# Mutating a nanobody against a Bacillus DUF3139 protein

Let's begin with the surface that the nanobody covered. It belonged to a DUF3139 domain-containing protein from Bacillus sp. M6-12, and it was a stretch of strands and adjoining loops where greasy side chains lay among charged ones, many of them acidic.

The target, possibly one domain of the full protein: MVTPYAVSYYLNHGNPYHQYMVNKYIPPYIEEQGYTKEDIEMAGYIEPKYLINRDYLHGHYEVVFKDELDITYFYGVEKWNHKVKQFCERDTLRPDGVIDITKGNTKHLEKDCINSMDNRD

The starting nanobody: QVQLVESGGGSVQAGGSLRLSCAASGVTSGIVATGWFRQAPGKQREFVAAISRTGVGKYYADSVKGRFTITRDNAKNTMYLQMDSLKPEDTAVYYCNALYRESLSRIENYWGQGTQVTVSS

Predicted structure:
């Protein structure tokens, strides 16, 4: 049974288990790719309303690199083996406050990124 | 769902100041950015300012740069717009907007009901 405090936390921060797992596995992966804190403008946990790719935890890690301030990259953790993958979807934040979902190449896109819509029912 | 409630609108003389607030409630863990738009009678809704979830990205329409400041209090799920050096041209209904991540491939807009700002010469 969840408490009122757990519900409030979930509504404001997302699932605490997913948040723990994402924050545990994804930052080390980013370091393995050759990035340091000096390369990163912002990073943190985000939980979309839906995750359609059933192989991944419902909760992701967003990253904005200092050399690409208008692009947000997303990473996920596989449910069972805890491997980290970058998602191919990226946000482009426009100066007029609109977010476009980027489809082309950007500086930090990994060749083996995965599509969040893959492997759904 | 997310609910957005604006407050702080009113009437002020040119050169004066107002502070708008937008409180978010509901499932707020998916909000990626919030902002303000305004609509004067007979005109299209126009962008005013936006701030990312973490506060790192802040954007302003050219017409308000240097006069308006957007900030965010994450503990309260509340965004603020400090409006200084107000001009009659700033008269409009101001709408709070939240960009909500439905999935990695879809962002949805949520809107408040609006708050009237009137600037007298």
């Amino acid at each position: 049974m969840v408490t009122p405090y757990a519900v409030s936390y979930y509504l404001n921060h997302g699932n605490p288990y997913h948040q723990y797992m994402v924050n545990k596995y994804i930052p080390p992966y980013i370091e393995e790719q050759g990035y340091t804190k000096e390369d990163i403008e912002m990073a943190g946990y985000i939980e979309p309303k839906y995750l359609i790719n059933r192989d991944y935890l419902h909760g992701h890690y967003e990253v904005v690199f200092k050399d690409e301030l208008d692009i947000t990259y997303f990473y996920g953790v596989e449910k069972w083996n805890h491997k980290v993958k970058q998602f191919c979807e990226r946000d482009t934040l426009r100066p007029d406050g609109v977010i476009d979902i980027t489809k082309g190449n950007t500086k930090h896109l990994e060749k083996d990124c995965i599509n969040s819509m893959d492997n759904r029912d | 769902q997310v609910q957005l409630v604006e407050s702080g609108g009113g009437s002020v003389q040119a050169g004066g100041s107002l502070r708008l607030s937008c409180a978010a409630s509901g499932v707020t863990s998916g909000i990626v950015a919030t902002g303000w738009f305004r609509q004067a009678p007979g005109k299209q809704r126009e962008f005013v300012a936006a701030i990312s979830r973490t506060g790192v990205g802040k954007y302003y329409a050219d017409s308000v740069k240097g006069r308006f400041t957007i900030t965010r209090d994450n503990a309260k799920n509340t965004m603020y717009l400090q409006m200084d050096s107000l001009k009659p041209e700033d008269t409009a209904v101001y709408y709070c907007n939240a960009l909500y991540r439905e999935s990695l491939s879809r962002i949805e807009n949520y809107w408040g009901q609006g708050t009237q700002v009137t600037v007298s010469s």

Every structure and outcome here came from a prediction model rather than an experiment, so real binding may differ. Residues are numbered sequentially along each chain, with no antibody scheme. Each step mutated the running best, initially the starting nanobody, and was compared with it.

## G26V

We start in CDR1, where the binder's G26 grazed the target's L11. Despite G26V, the predicted interaction was essentially undisturbed. Valine only brushed the target's L11 and N12, probably too lightly to matter, while other contacts came and went. The running best stood.

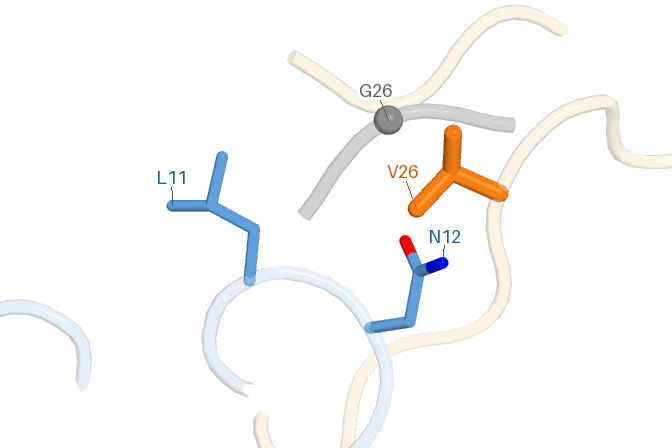
G26V beside the target's L11 and N12, with the old side chain gray, the new one orange and target residues blue. Here and below, any dashes link polar atoms that lie close in one sampled model; some don't hold up in repeat predictions, and the text doesn't count them.

## V27A/L104H

The binder's V27 skimmed the target's L11, while L104, in CDR3, packed against the target's H60, F74, F87, E89 and S116. Predicted affinity for this variant was far lower than for the running best. The model could not place it reliably, and it was dropped. The well-packed leucine was the natural suspect, but this pair could not establish that.

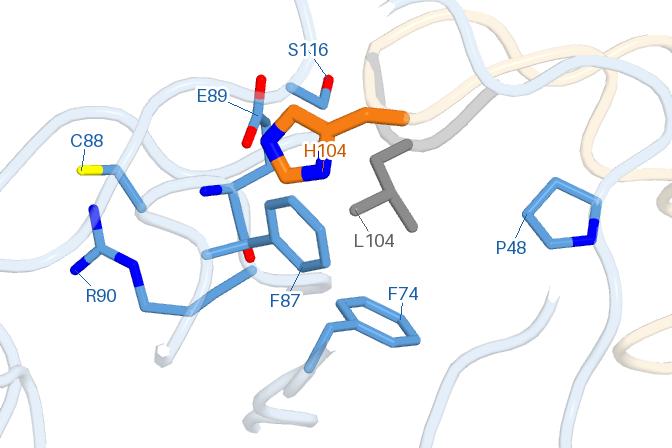
L104H among the target's F74, F87, E89 and S116.

## L99N

Also in CDR3, the binder's L99 leaned on the target's I99. The L99N variant's predicted affinity stayed about level with the running best. Asparagine kept that contact, and the binder's A33 joined it, suggesting that the spot tolerated a polar group of similar size. Leucine stayed.

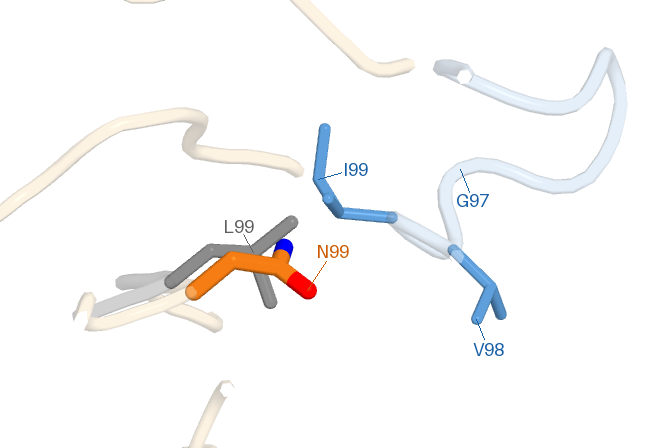
L99N near the target's G97, V98 and I99.

## R53L/S103P

Both old residues made glancing contacts: R53, in CDR2, with the target's I46 and E62, and S103, in CDR3, with its P48 and Y50. There was reason to expect much weaker binding from R53L/S103P. No dependable pose emerged, and the pair was discarded. Losing a positive charge near a glutamate could have hurt, as could proline's constraint on the loop.

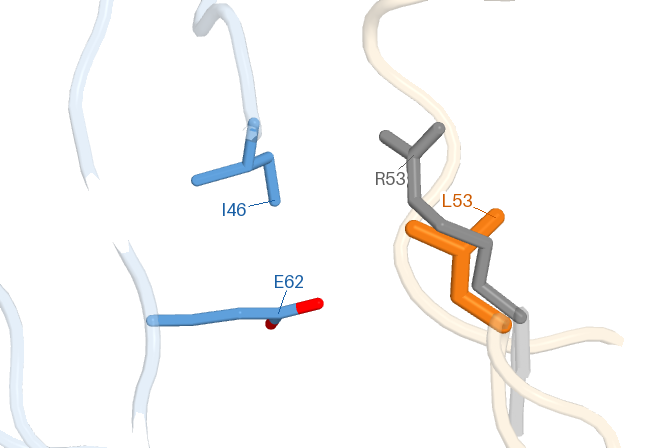
R53L next to the target's I46 and E62.

## L104H

Now L104H came alone, replacing the leucine nestled against the target's F74, F87 and their neighbors. What it did, basically, was reduce predicted binding sharply. Again the pose was uncertain, so this mutation sufficed for a loss like the earlier pair's. A polar, rigid ring probably suited the aromatic pocket poorly, and leucine remained.

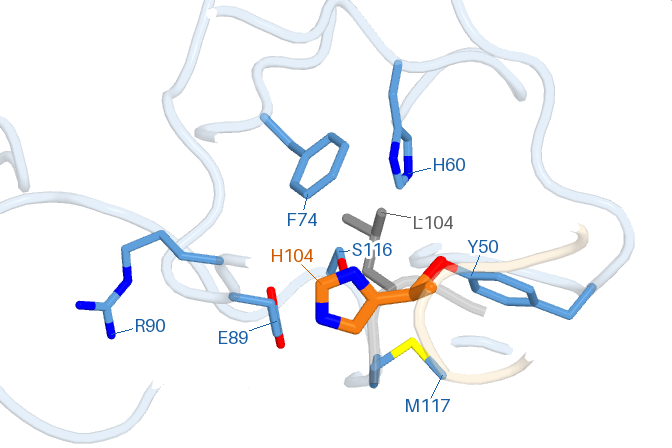
L104H with the target's H60, F74, E89 and S116.

## L104F

What about phenylalanine in that same pocket, by the target's F74 and F87? Due to L104F, the predicted interaction was undermined, though less severely than with histidine. The model offered no trustworthy pose, and leucine was kept. Being hydrophobic was apparently not enough; the pocket seemed to prefer leucine's branched shape.

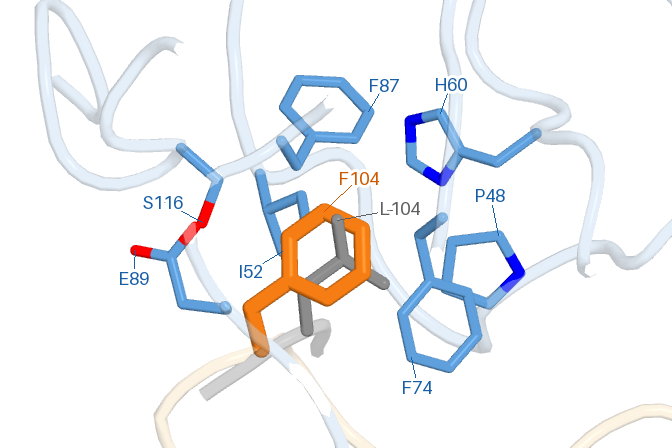
L104F amid the target's I52, H60, F74 and F87.

## R101L

The binder's R101, in CDR3, packed on the target's P48 and F74, formed a salt bridge with its D91, and made a backbone hydrogen bond with its K49. With R101L, computed affinity was far below the running best. The variant had no credible pose and was set aside. Leucine can imitate arginine's greasy stem, but it lacks the charged tip that probably anchored the loop.

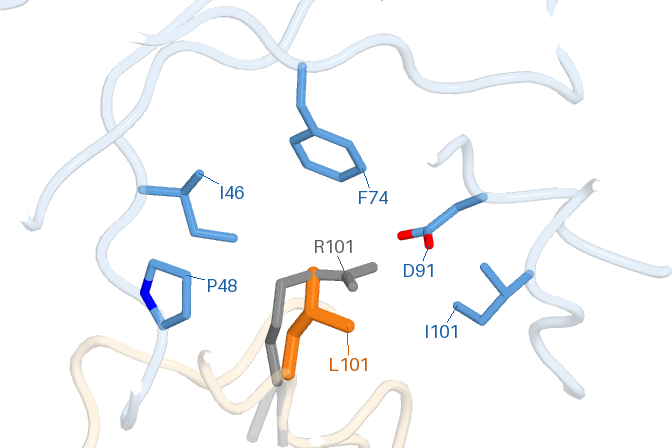
R101L facing the target's P48, F74 and D91.

## G57V

Over in CDR2, G57 had no consistent contact with the target. The G57V variant's predicted affinity rose above the running best. Valine packed on the target's L69, and the binder's A33, F47 and L99 gained contacts with the target's L93, P95 and V98, while CDR1 lost some around the target's L11 to H13. A small hydrophobic group had plausibly filled an empty space. This became the running best.

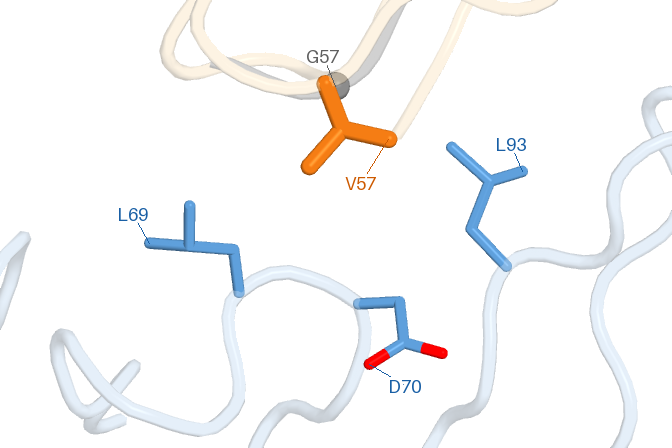
G57V near the target's L69, D70 and L93.

## V57F

That valine, resting on the target's L69, was then exchanged for phenylalanine. There was reason to expect that V57F made binding weaker. The ring only grazed the target's E41, V64 and L69, and the binder's A33 and F47 lost their recent gains. It was probably too bulky to settle in, so valine stayed.

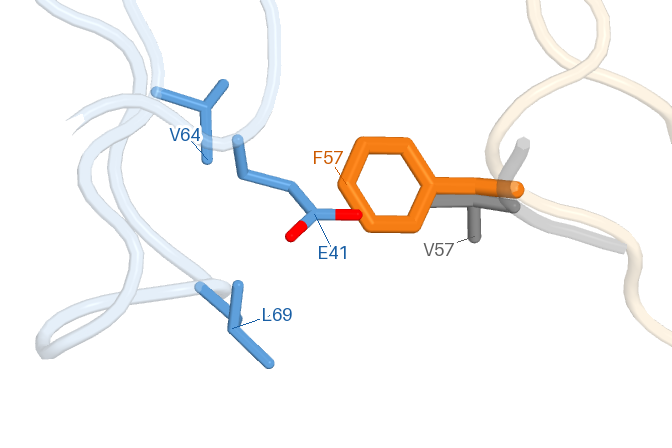
V57F beside the target's E41, V64 and L69.

## G30L/A33R

Back in CDR1, G30 made no lasting contact, and A33 touched the target's L93. What this pair did, basically, was boost predicted binding. Leucine packed on the target's I46, E47 and P48. Arginine lay along the target's L93 and I99 and hydrogen-bonded to the backbone of its G97. Either added hydrophobic cover or that long polar reach could explain the gain, and both mutations were carried forward.

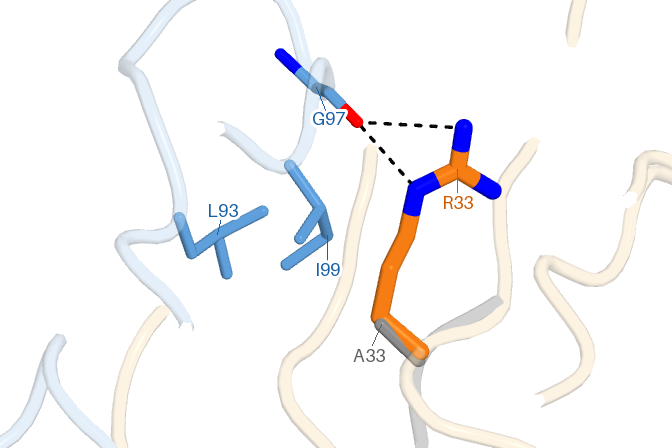
A33R with the target's L93, G97 and I99.

## L99F/S103D

In this running best, the binder's L99 touched the target's I99, and S103 touched the target's I52. Due to L99F/S103D, the predicted interaction was badly undermined. Yet both contacts survived, and phenylalanine also reached the target's V98, so the contacts did not explain the loss. Extra bulk or another acid near an acidic surface may have contributed. Neither was kept.

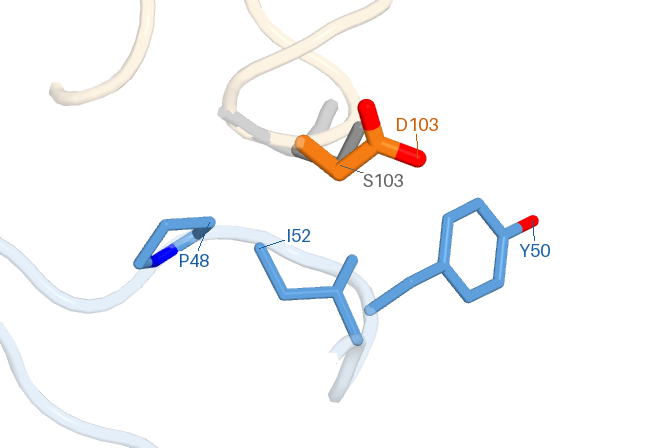
S103D near the target's P48, Y50 and I52.

## S29I

By now the binder's S29, in CDR1, had no steady partner on the target. For S29I, predicted affinity was much lower than for the running best. Isoleucine found no partner either, while the binder's T54 lost the target's E41 and R101 lost the target's P48. The cause was unclear, perhaps a change in loop shape. Serine was retained.

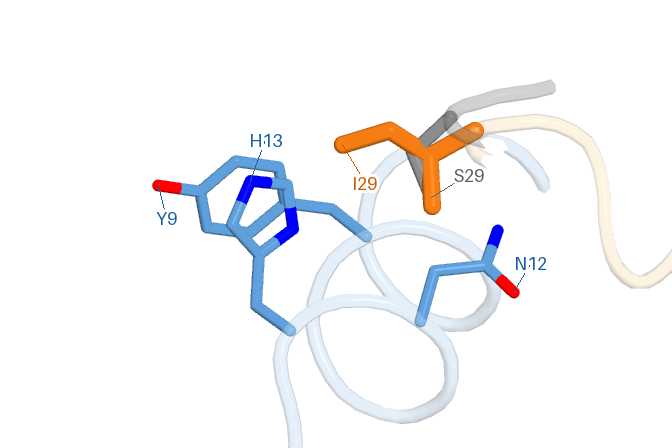
S29I with the target's Y9, N12 and H13.

## R101L

R101L returned on the newer background, where arginine still packed on the target's P48 and F74 and paired with its D91. The variant's predicted affinity sank far below the running best. Once more there was no reliable pose, suggesting that the gains elsewhere could not replace this arginine. It stayed.

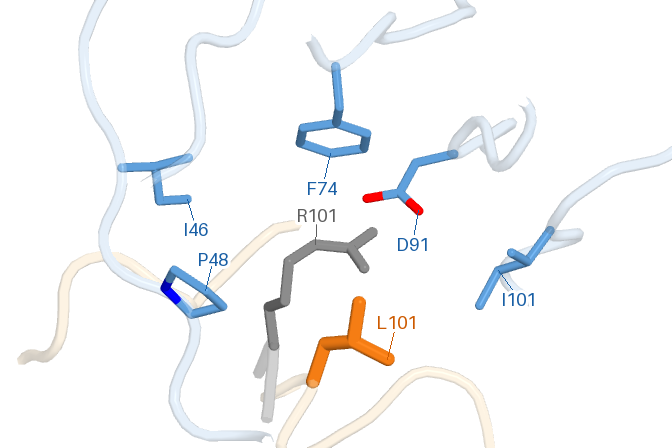
R101L among the target's I46, P48, F74 and D91.

## V32D

The binder's V32, in CDR1, sat against the target's I99. There was reason to expect that V32D made binding far weaker. Aspartate gave up that packing and lay close to the target's E62 and D91, while the binder's V56 and V57 lost the target's L69. Repulsion between like charges was the likely culprit, and the mutation was rejected.

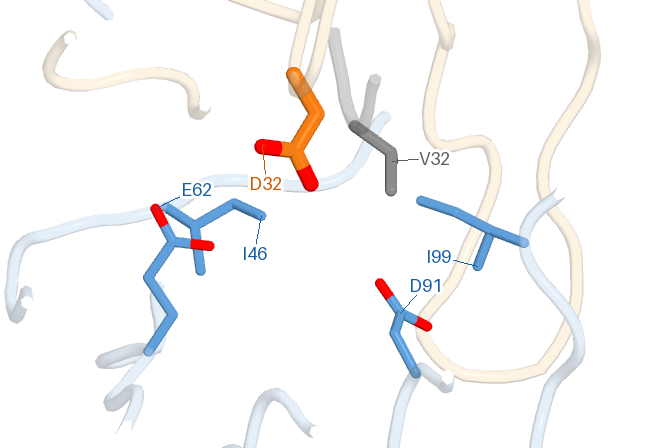
V32D with the target's E62, D91 and I99.

## R53K

At this point the binder's R53 packed on the target's M42 and E62 and formed a salt bridge with that glutamate. What R53K did, basically, was improve predicted binding. Lysine made the same contacts, so they did not account for the gain, though its slimmer tip may have fitted more easily. This variant became the running best.

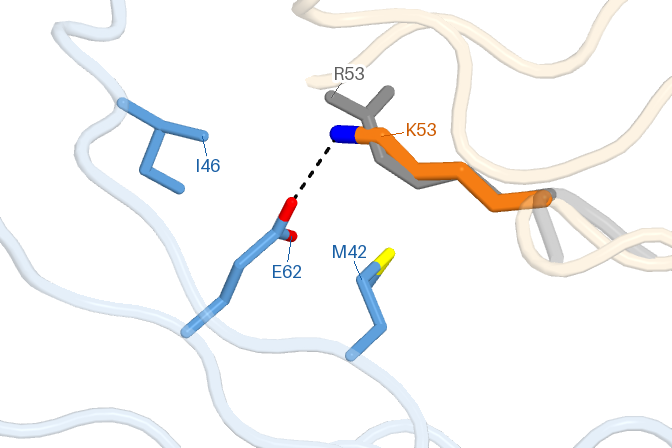
R53K beside the target's M42, I46 and E62.

## E102A/L104K

The binder's E102, in CDR3, made backbone hydrogen bonds with the target's K49 and Y50 and packed on that tyrosine. L104 lay against the target's I52, H60, F74, F87 and S116. Due to E102A/L104K, the predicted interaction was weakened. Alanine preserved the glutamate's contacts. Lysine lost the target's H60 and S116 but packed on its E89 and hydrogen-bonded to that residue's backbone. A charge in a greasy pocket was plausibly costly, although the mutations were not separated. Both were dropped.

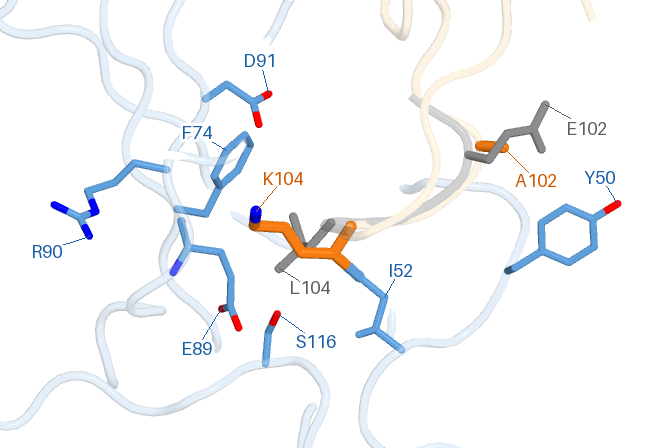
E102A/L104K with the target's Y50, I52, F74 and E89.

## L30Y/R33K

The binder's L30 covered the target's I46, E47 and P48, while R33 lay on the target's L93 and I99 and bonded to its G97 backbone. Computed affinity for L30Y/R33K was far lower than for the running best. Lysine kept arginine's contacts, but tyrosine shifted from the target's I46 toward K49, and the binder's V32, K53 and T54 each lost packing. The larger ring may have displaced the loops, though lysine could share the blame. The running best held.

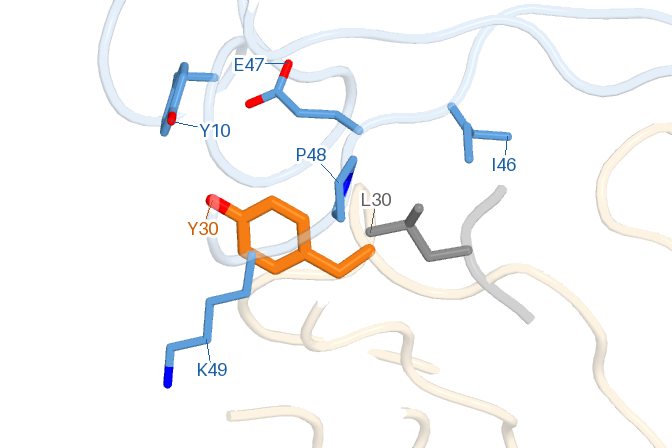
L30Y along the target's I46, E47, P48 and K49.

## R33D

Here R33 alone changed, from the same seat by the target's L93, I99 and G97. The R33D variant's predicted affinity fell far below the running best. Aspartate still touched the target's L93 and I99, but the backbone hydrogen bond vanished. Its short side chain cannot donate that bond, and its charge probably clashed with the acidic surroundings. Arginine remained.

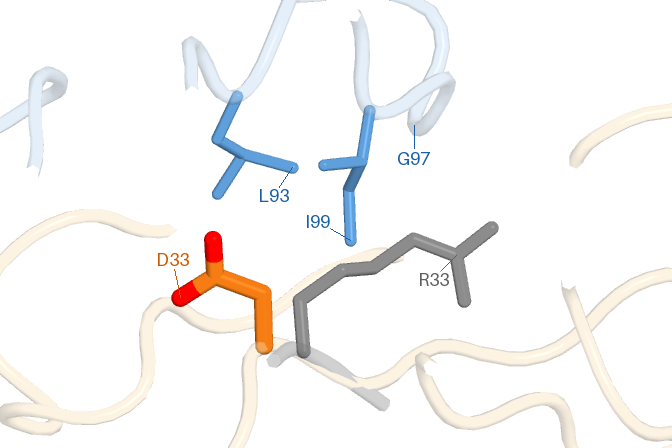
R33D near the target's L93, G97 and I99.

## The resulting design

The overall best carried G30L, A33R, R53K and G57V. It was predicted to bind far better than the starting nanobody, with a confidently modelled interface.

Its sequence: QVQLVESGGGSVQAGGSLRLSCAASGVTSLIVRTGWFRQAPGKQREFVAAISKTGVVKYYADSVKGRFTITRDNAKNTMYLQMDSLKPEDTAVYYCNALYRESLSRIENYWGQGTQVTVSS

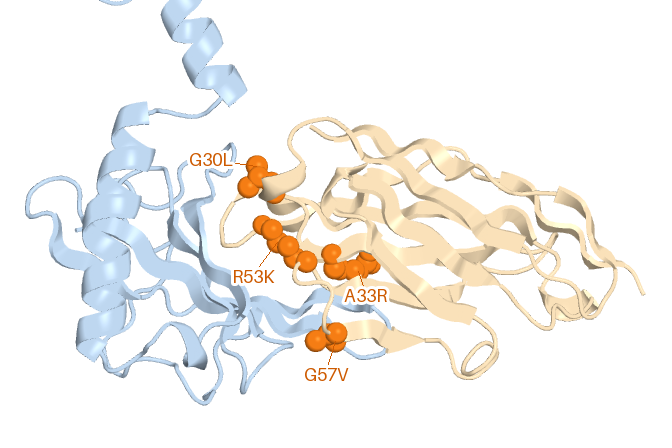
The whole final complex, with the target pale blue, the binder pale orange and side chains that differ from the start as orange spheres.

## What this target wants

So what did the predictions favor? In CDR3, they favored leucine at binder position 104, against the target's F74 and F87, and arginine at 101, paired with the target's D91. The backbone at 102 bonded to the target's K49 and Y50, while 99 tolerated asparagine as well as leucine.

In CDR2, they favored lysine at 53, opposite the target's E62, and a compact valine at 57, on the target's L69. In CDR1, they favored serine at 29, valine at 32, and the combination of leucine at 30, over the target's I46 to P48, with arginine at 33, reaching the target's G97 backbone.

They argued against acids at 32 and 33, rings at 57 and 104, isoleucine at 29 and leucine at 101. Overall, the modelled surface preferred modestly sized hydrophobic groups on its greasy patches and long, positive side chains beside its acids.